Reading an antibody interface with a YlxR domain protein

How does an antibody grip a surface where acidic and basic side chains lie scattered among nonpolar ones, across helices, strands and loops? Every polar group it covers gives up water and needs something in return. That is the problem posed by our target, a YlxR domain-containing protein from Kocuria.

Target sequence: MSADSRRTCIGCRTTEHPDQLVRVVTEPTDSGLRAVVDRDGRLGGRGAWLHPSHECLDSALRRRAFRRAFRAVVDTEAVAPALDALLSTGAAPATGRTSADHSRPRTAARAVRPDR

Starting antibody Fv: VH: EVQLVESGGGLVQPGGSLRLSCAASGFNFSIYSMNWVRQAPGKGLEWVGEIKSIDADYTTHYAESVKGRFTISRDDSKNSLYLQMNSLKTEDTAVYYCARADIIVLSRGGVIYTFDPWGQGTTVTVSS VL: DIVMTQTPLSLSVTPGQPASISCKSSQSLLDSFGYTLLNWVLQKPGQSPQRLIYEVSKRFSGVPDRFSGSGSGTDFTLKISRVEAEDVGVYYCMQGRIPRTFGQGTKLEIK

In silico complex, binder last:
Amino acid sequence: MSADSRRTCIGCRTTEHPDQLVRVVTEPTDSGLRAVVDRDGRLGGRGAWLHPSHECLDSALRRRAFRRAFRAVVDTEAVAPALDALLSTGAAPATGRTSADHSRPRTAARAVRPDR
Amino acid sequence: EVQLVESGGGLVQPGGSLRLSCAASGFNFSIYSMNWVRQAPGKGLEWVGEIKSIDADYTTHYAESVKGRFTISRDDSKNSLYLQMNSLKTEDTAVYYCARADIIVLSRGGVIYTFDPWGQGTTVTVSS
Amino acid sequence: DIVMTQTPLSLSVTPGQPASISCKSSQSLLDSFGYTLLNWVLQKPGQSPQRLIYEVSKRFSGVPDRFSGSGSGTDFTLKISRVEAEDVGVYYCMQGRIPRTFGQGTKLEIK
Repeated sequence: MSADSRRTCIGCRTTEHPDQLVRVVTEPTDSGLRAVVDRDGRLGGRGAWLHPSHECLDSALRRRAFRRAFRAVVDTEAVAPALDALLSTGAAPATGRTSADHSRPRTAARAVRPDR
Repeated sequence: EVQLVESGGGLVQPGGSLRLSCAASGFNFSIYSMNWVRQAPGKGLEWVGEIKSIDADYTTHYAESVKGRFTISRDDSKNSLYLQMNSLKTEDTAVYYCARADIIVLSRGGVIYTFDPWGQGTTVTVSS
Repeated sequence: DIVMTQTPLSLSVTPGQPASISCKSSQSLLDSFGYTLLNWVLQKPGQSPQRLIYEVSKRFSGVPDRFSGSGSGTDFTLKISRVEAEDVGVYYCMQGRIPRTFGQGTKLEIK
């Protein structure tokens, strides 16, 4: 765990150890690029890093941070449901998260169902 | 309490134009992709097209049968979705539904698009 | 465009008996994550469509467990183990690629 492995959250712009963040990558689809959360660290390509919190996600969306990070128009609709799935399974990052209320979804929460 | 209400249907001649509206309430409209789906009399469902949220720069996609004639737009400040239909044909006669995209993220990161809720529909009749 | 073909188009069932609806796609619906982009939708008489099953076999909340979906590749099936009066309506399969397409619908009626 060295400081040279740290990453910057695109929402709050705070630099953290990677285990306190989730990685977001793009995948091609029939209709363009889609942002997906790389839960297992198995996906290739350019990555962006985000605190698994709705505050940081909302900040990133308001600031168009995904578009800047990926240098492309990216469909980010799947990111919020993916964060909700992570938070509901108890896969929250280690200590060091901000004190913001991470249990509150966005006002128009989308359905998320873990695959068995 | 989540509702979608279509309006603007009516009788129109072939070659004419009509604009449909869909009023949304009870949810944060601005962050959802929205869809139009139609159903011709006695027929099945046909997807017409979609408009993405501001997060995807309002990108649109259309079924081939309507491409170039129909335009989907939205006004997030009014919680409203629109369908501009030009160069109408008799085969465009249908009940038109608006539907909110209901996105399901699966454990490996895959995404399934479904629709919930649907509006009650508005009827468009294209006839001379 | 991916063509979705349902059989039968009409089905009349005695209450308590099983029902089975086939849906075939003209192309594979498998995505890059290994998920199959096949959903089922129900339209009850006089109502707007409603969601039923996603990703071949996964029921939405509130859908009774007498509904089950199965299939792989291009061949899919919706089964109702014991049909009830509330199950009447038109059942559609839908594929999730752009442009999205529906099957023709299967009208389920009670004898």

HC and LC mark the binder's heavy and light chains, each numbered sequentially rather than by an antibody scheme. Residues without a chain label belong to the target. Each candidate is made from the incumbent, the best design so far, and compared with it. All structures and outcomes here are computed predictions, untested at the bench.

Q: If HC I103D, in CDR-H3, were built, would it beat the starting design at binding the target?

A: Probably not; it is predicted to fall far short. The isoleucine rests against E77, whereas the aspartate candidate cannot be placed reliably on the target. Losing nonpolar surface and bringing a negative charge beside a glutamate are both plausible costs. The start remains the incumbent.

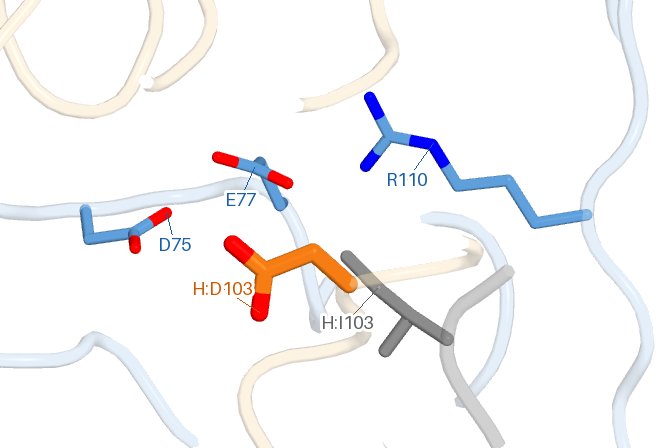
HC I103D laid onto the earlier pose near D75, E77 and R110, with the old side chain gray, the new one orange and target residues blue. Throughout, dashed lines are the polar contacts of just the one model drawn; some don't hold up in repeat predictions, and the text doesn't count them.

Q: What does HC I104L, next along the loop, do to binding strength?

A: Predicted strength is essentially unaffected. Isoleucine lies against R113; with leucine, the pose shifts and the side chain meets S99. One loose contact seems to replace another, and the incumbent stays.

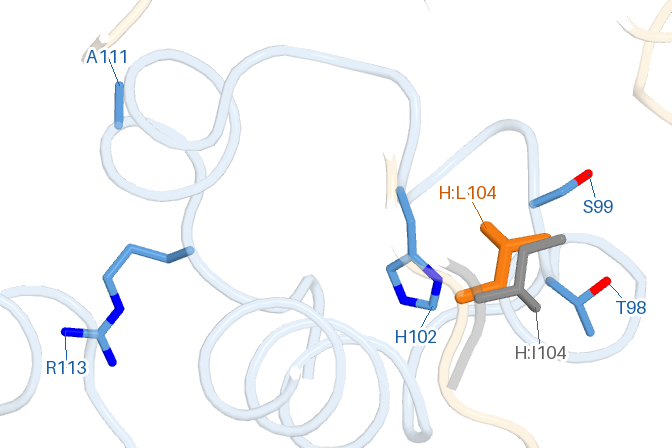
HC I104L with target residues T98, S99, H102, A111 and R113.

Q: Does HC K52H, in CDR-H2, make the association less stable?

A: Yes, the modelled association is far less stable. Lysine forms salt bridges with D75 and E77. Histidine is shorter and mostly neutral, so it probably cannot serve this acidic pair, although its candidate yields no trustworthy pose to inspect. We keep lysine.

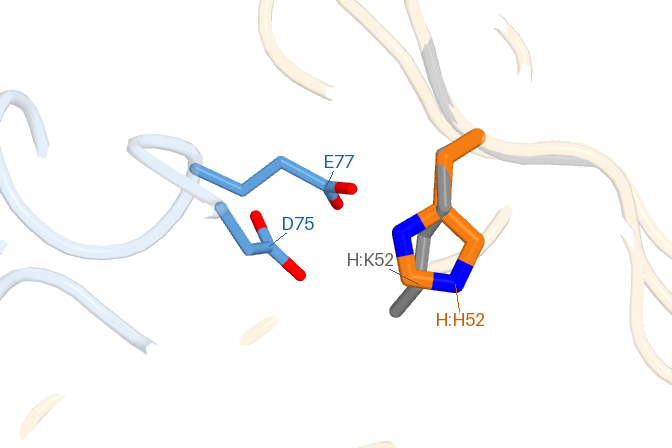
HC K52H laid onto the earlier pose, with target D75 and E77.

Q: Would you expect HC V111L, in CDR-H3, to leave the target bound more firmly?

A: No, the prediction is less firmly. Valine sits against R34, whose long side chain offers some nonpolar surface. With leucine the binding arrangement is uncertain, so a poor fit for the longer side chain is only an inference. Valine stays.

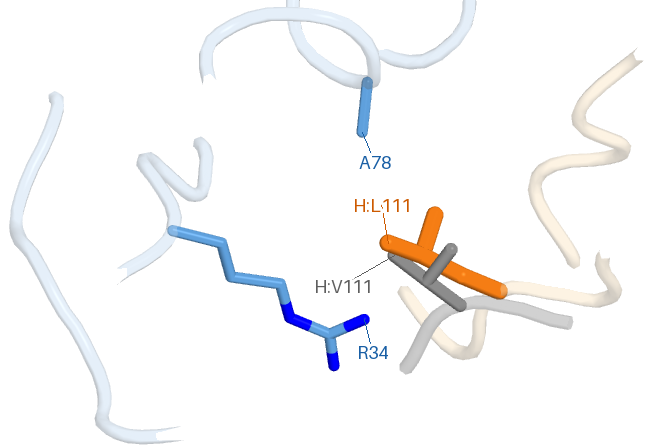
HC V111L with target R34 and A78.

Q: Suppose we introduce HC D57S in CDR-H2. Is binding predicted to drop?

A: No, it is predicted to stay about level. Aspartate makes salt bridges with R64 and R67 and touches V73. Serine, in a shifted pose, hydrogen-bonds to R67. Perhaps those salt bridges earn little more than they cost in displaced water. With no gain, the incumbent stands.

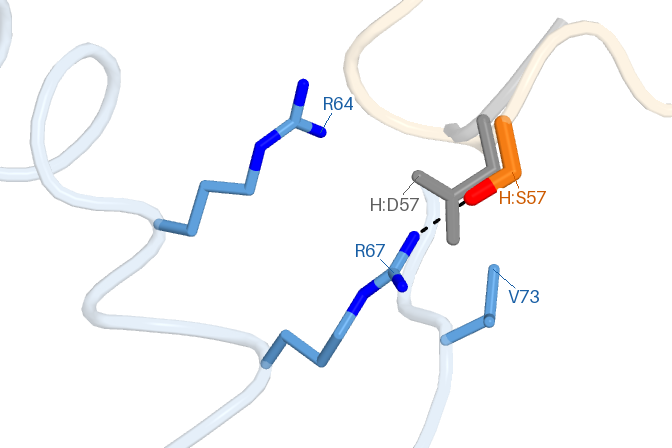
HC D57S with target R64, R67 and V73.

Q: With HC S107R in CDR-H3, does the binder still hold the target as well as before?

A: Yes, and it is predicted to hold better. Serine hydrogen-bonds to R39 through backbone, while arginine finds no lasting partner at this stage, so the local contacts do not explain the gain.

The pose shifts, however. HC I31 now meets L61, HC D55 forms a salt bridge with R64, and HC I103 reaches A78, while HC H61 leaves S31. The benefit may come from this resettling. The candidate becomes the incumbent.

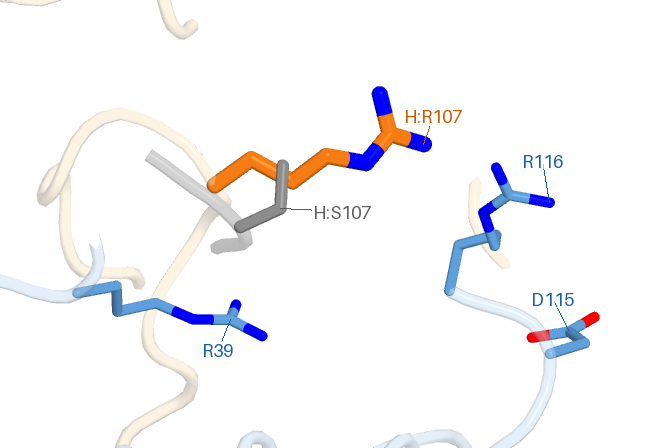
HC S107R with target R39, D115 and R116.

Q: Would a candidate carrying HC I103T outbind this new incumbent?

A: Probably not; it is expected to fall far behind. Isoleucine now lies against E77, A78 and P81, and with threonine no dependable pose emerges. Threonine is uncharged and branched like isoleucine, so charge repulsion cannot be the whole story at this position. Its shared fate with aspartate suggests a need for nonpolar bulk. Isoleucine is retained.

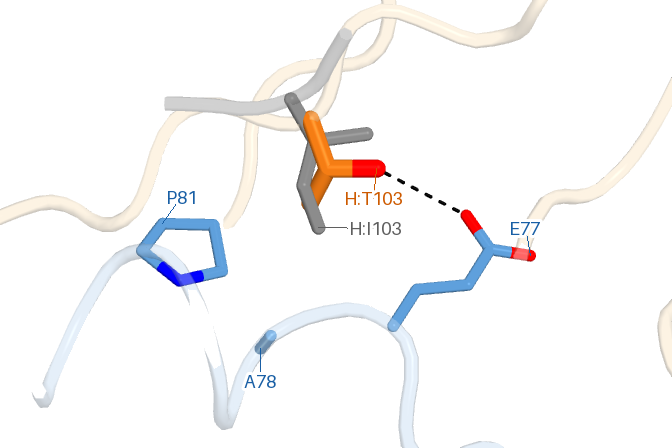
HC I103T with target E77, A78 and P81.

Q: What impact does HC S33T, in CDR-H1, have on binding strength?

A: Computed binding strength increases. Both side chains hydrogen-bond to E77, while the pose shifts and HC D55 loses its salt bridge with R64. These contacts do not account for the improvement, though threonine's extra methyl group might steady the hydroxyl or its loop. We carry the mutation forward.

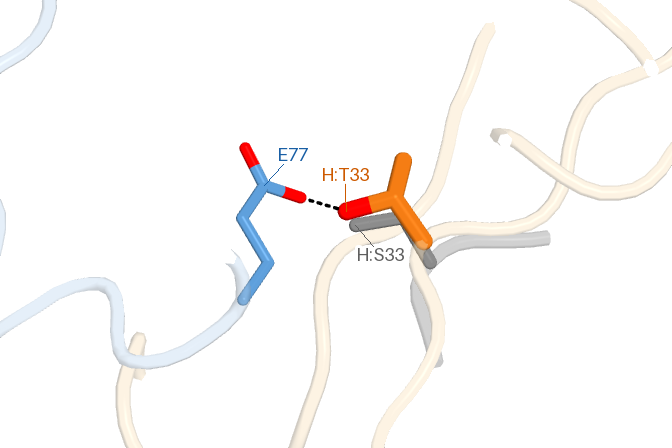
HC S33T with target E77.

Q: Does LC F33Y, in CDR-L1, destabilize the complex?

A: No, the complex is predicted to become more stable. Phenylalanine leans on E27. Tyrosine keeps that contact in a shifted pose and adds a hydrogen bond to the same residue. Giving the ring a hydroxyl plausibly suits this polar neighbour, and the mutation joins the incumbent.

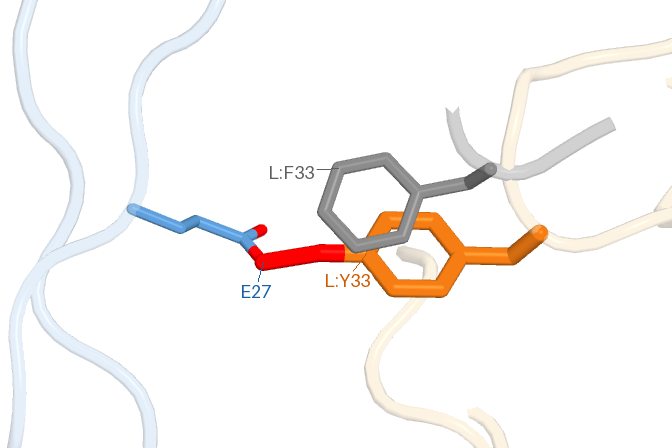
LC F33Y with target E27.

Q: Do you think the framework mutation LC Y54V leaves the target more firmly bound?

A: No, about as firmly, by prediction. Neither tyrosine nor valine keeps a consistent contact with the target here, which may explain why removing the ring matters little even though the pose shifts. The mutation is set aside.

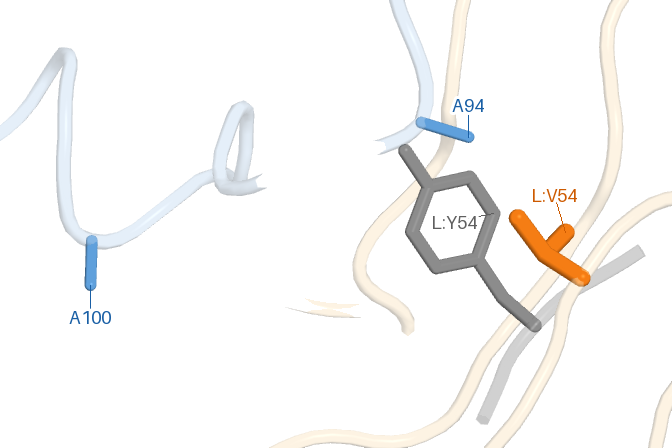
LC Y54V with target A94 and A100.

Q: Assume HC V105D is introduced in CDR-H3. Is binding predicted to fall?

A: Yes, it is predicted to fall steeply. Valine covers A78, P81 and A82, a nonpolar patch on a helix. Aspartate keeps only A82 and, as the pose moves, forms a salt bridge with R39. The new ion pair apparently cannot repay the lost packing and the cost of a charge beside that patch. We keep valine.

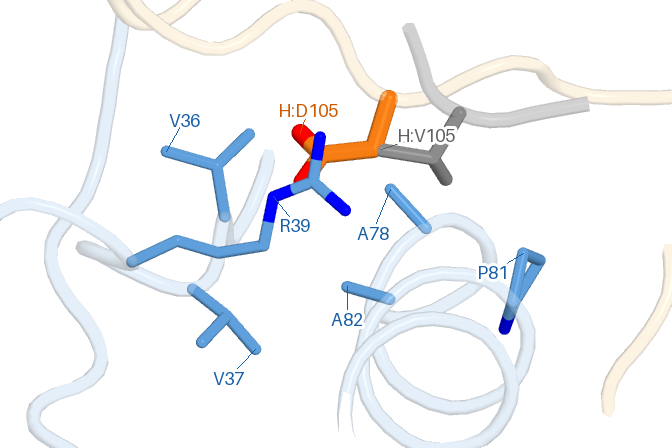
HC V105D with target residues including R39, A78, P81 and A82.

Q: Does the HC N28T candidate, altered in CDR-H1, hold on as well as the incumbent?

A: Yes, and the modelled hold is better still. Asparagine only grazes D58, whereas threonine rests against H54 and hydrogen-bonds to it. A compact side chain bearing both a hydroxyl and a methyl seems well suited to the histidine ring. The binder also adopts a different pose, so the gain may reach beyond this contact. This candidate takes over.

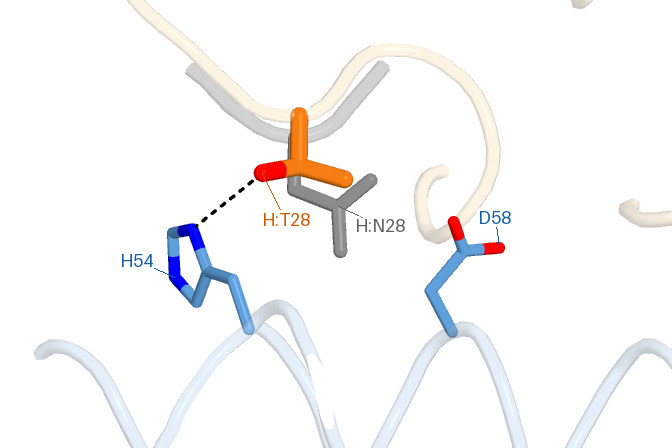
HC N28T with target H54 and D58, the old binder laid onto the new pose.

Q: If we built HC I103V, would it surpass the incumbent?

A: Probably not; predicted binding falls short. Valine touches E77 and A78 just as isoleucine does, and HC Y113 even gains a contact with E77, so the contacts alone do not explain the loss. Being a carbon smaller, valine may fill the space less completely. That reading fits the larger losses with aspartate and threonine, which are both smaller than isoleucine and polar. Isoleucine stays.

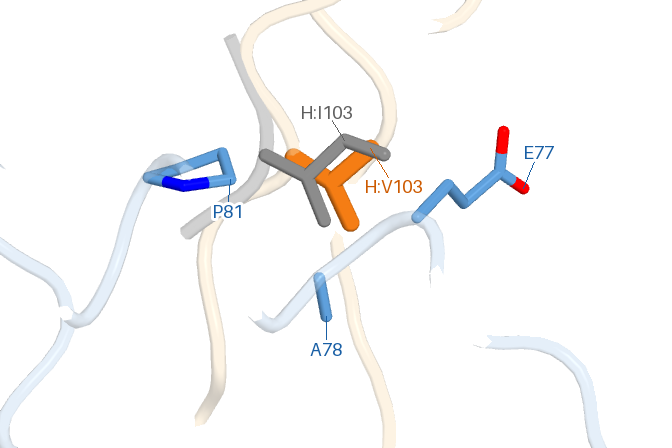
HC I103V with target E77, A78 and P81.

Q: How does HC S30R, in CDR-H1, affect binding strength?

A: Expected strength is about unchanged. Serine hydrogen-bonds to D58. Arginine forms a salt bridge there and stretches along D58, L61 and R62, but brings its charge close to the positive R62.

As the pose shifts, HC K52 settles against D75, HC S53 hydrogen-bonds to T76 and HC I54 meets R64. Meanwhile HC T28 loses its hold on H54, and HC Y32 leaves A80. Gains and losses appear to cancel, and serine remains.

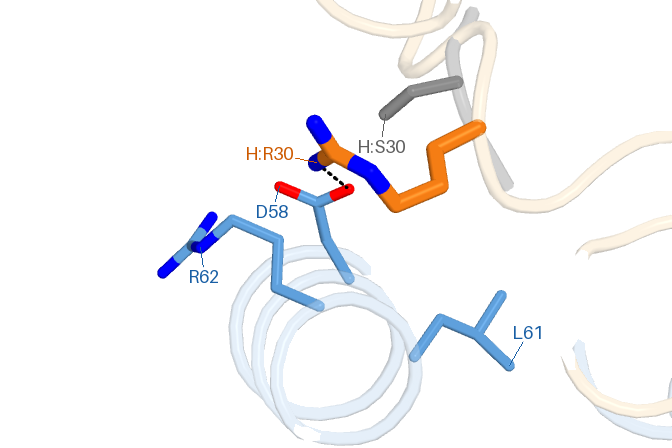
HC S30R with target D58, L61 and R62.

The best design overall is HC N28T + HC S33T + HC S107R + LC F33Y. It is predicted to bind far better than the start, with a confidently modelled interface.

Its sequence: VH: EVQLVESGGGLVQPGGSLRLSCAASGFTFSIYTMNWVRQAPGKGLEWVGEIKSIDADYTTHYAESVKGRFTISRDDSKNSLYLQMNSLKTEDTAVYYCARADIIVLRRGGVIYTFDPWGQGTTVTVSS VL: DIVMTQTPLSLSVTPGQPASISCKSSQSLLDSYGYTLLNWVLQKPGQSPQRLIYEVSKRFSGVPDRFSGSGSGTDFTLKISRVEAEDVGVYYCMQGRIPRTFGQGTKLEIK

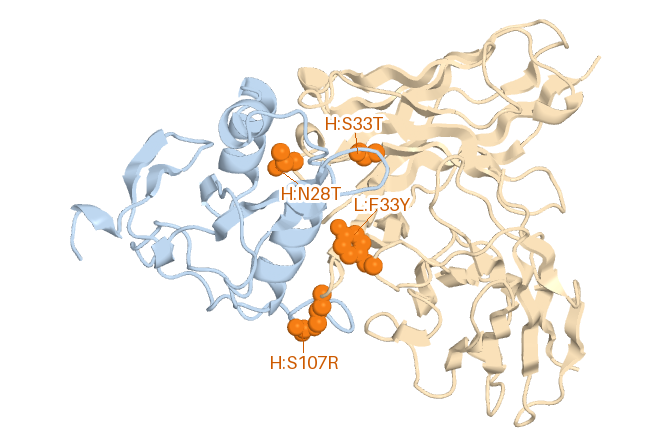
The whole final complex, with the target pale blue, the binder pale orange and side chains that differ from the start as orange spheres.

So what does this target want from a binder? The predictions favor nonpolar side chains of the proper size in CDR-H3: isoleucine at HC 103 against E77 and A78, and valine at HC 111 against R34. They also prefer valine to aspartate at HC 105, although its early helix contacts are not evident in the final pose. In CDR-H2 they favor the long, positive lysine at HC 52, which ends up paired with D75.

Around these positions, they favor hydroxyl groups backed by some nonpolar surface: threonine at HC 28 for H54, threonine at HC 33 for E77, and tyrosine at LC 33, which in the final pose bonds to the backbone of P28. Arginine is preferred to serine at HC 107, where it eventually pairs with D40 despite the nearby R39. HC 30, HC 57, HC 104 and LC 54 each tolerate the one alternative tried.

The predictions argue against shrinking HC 103 or making it polar, putting an acid at HC 105, lengthening HC 111, or trading the lysine at HC 52 for histidine. They also caution against valuing a new salt bridge without asking which contacts it displaces.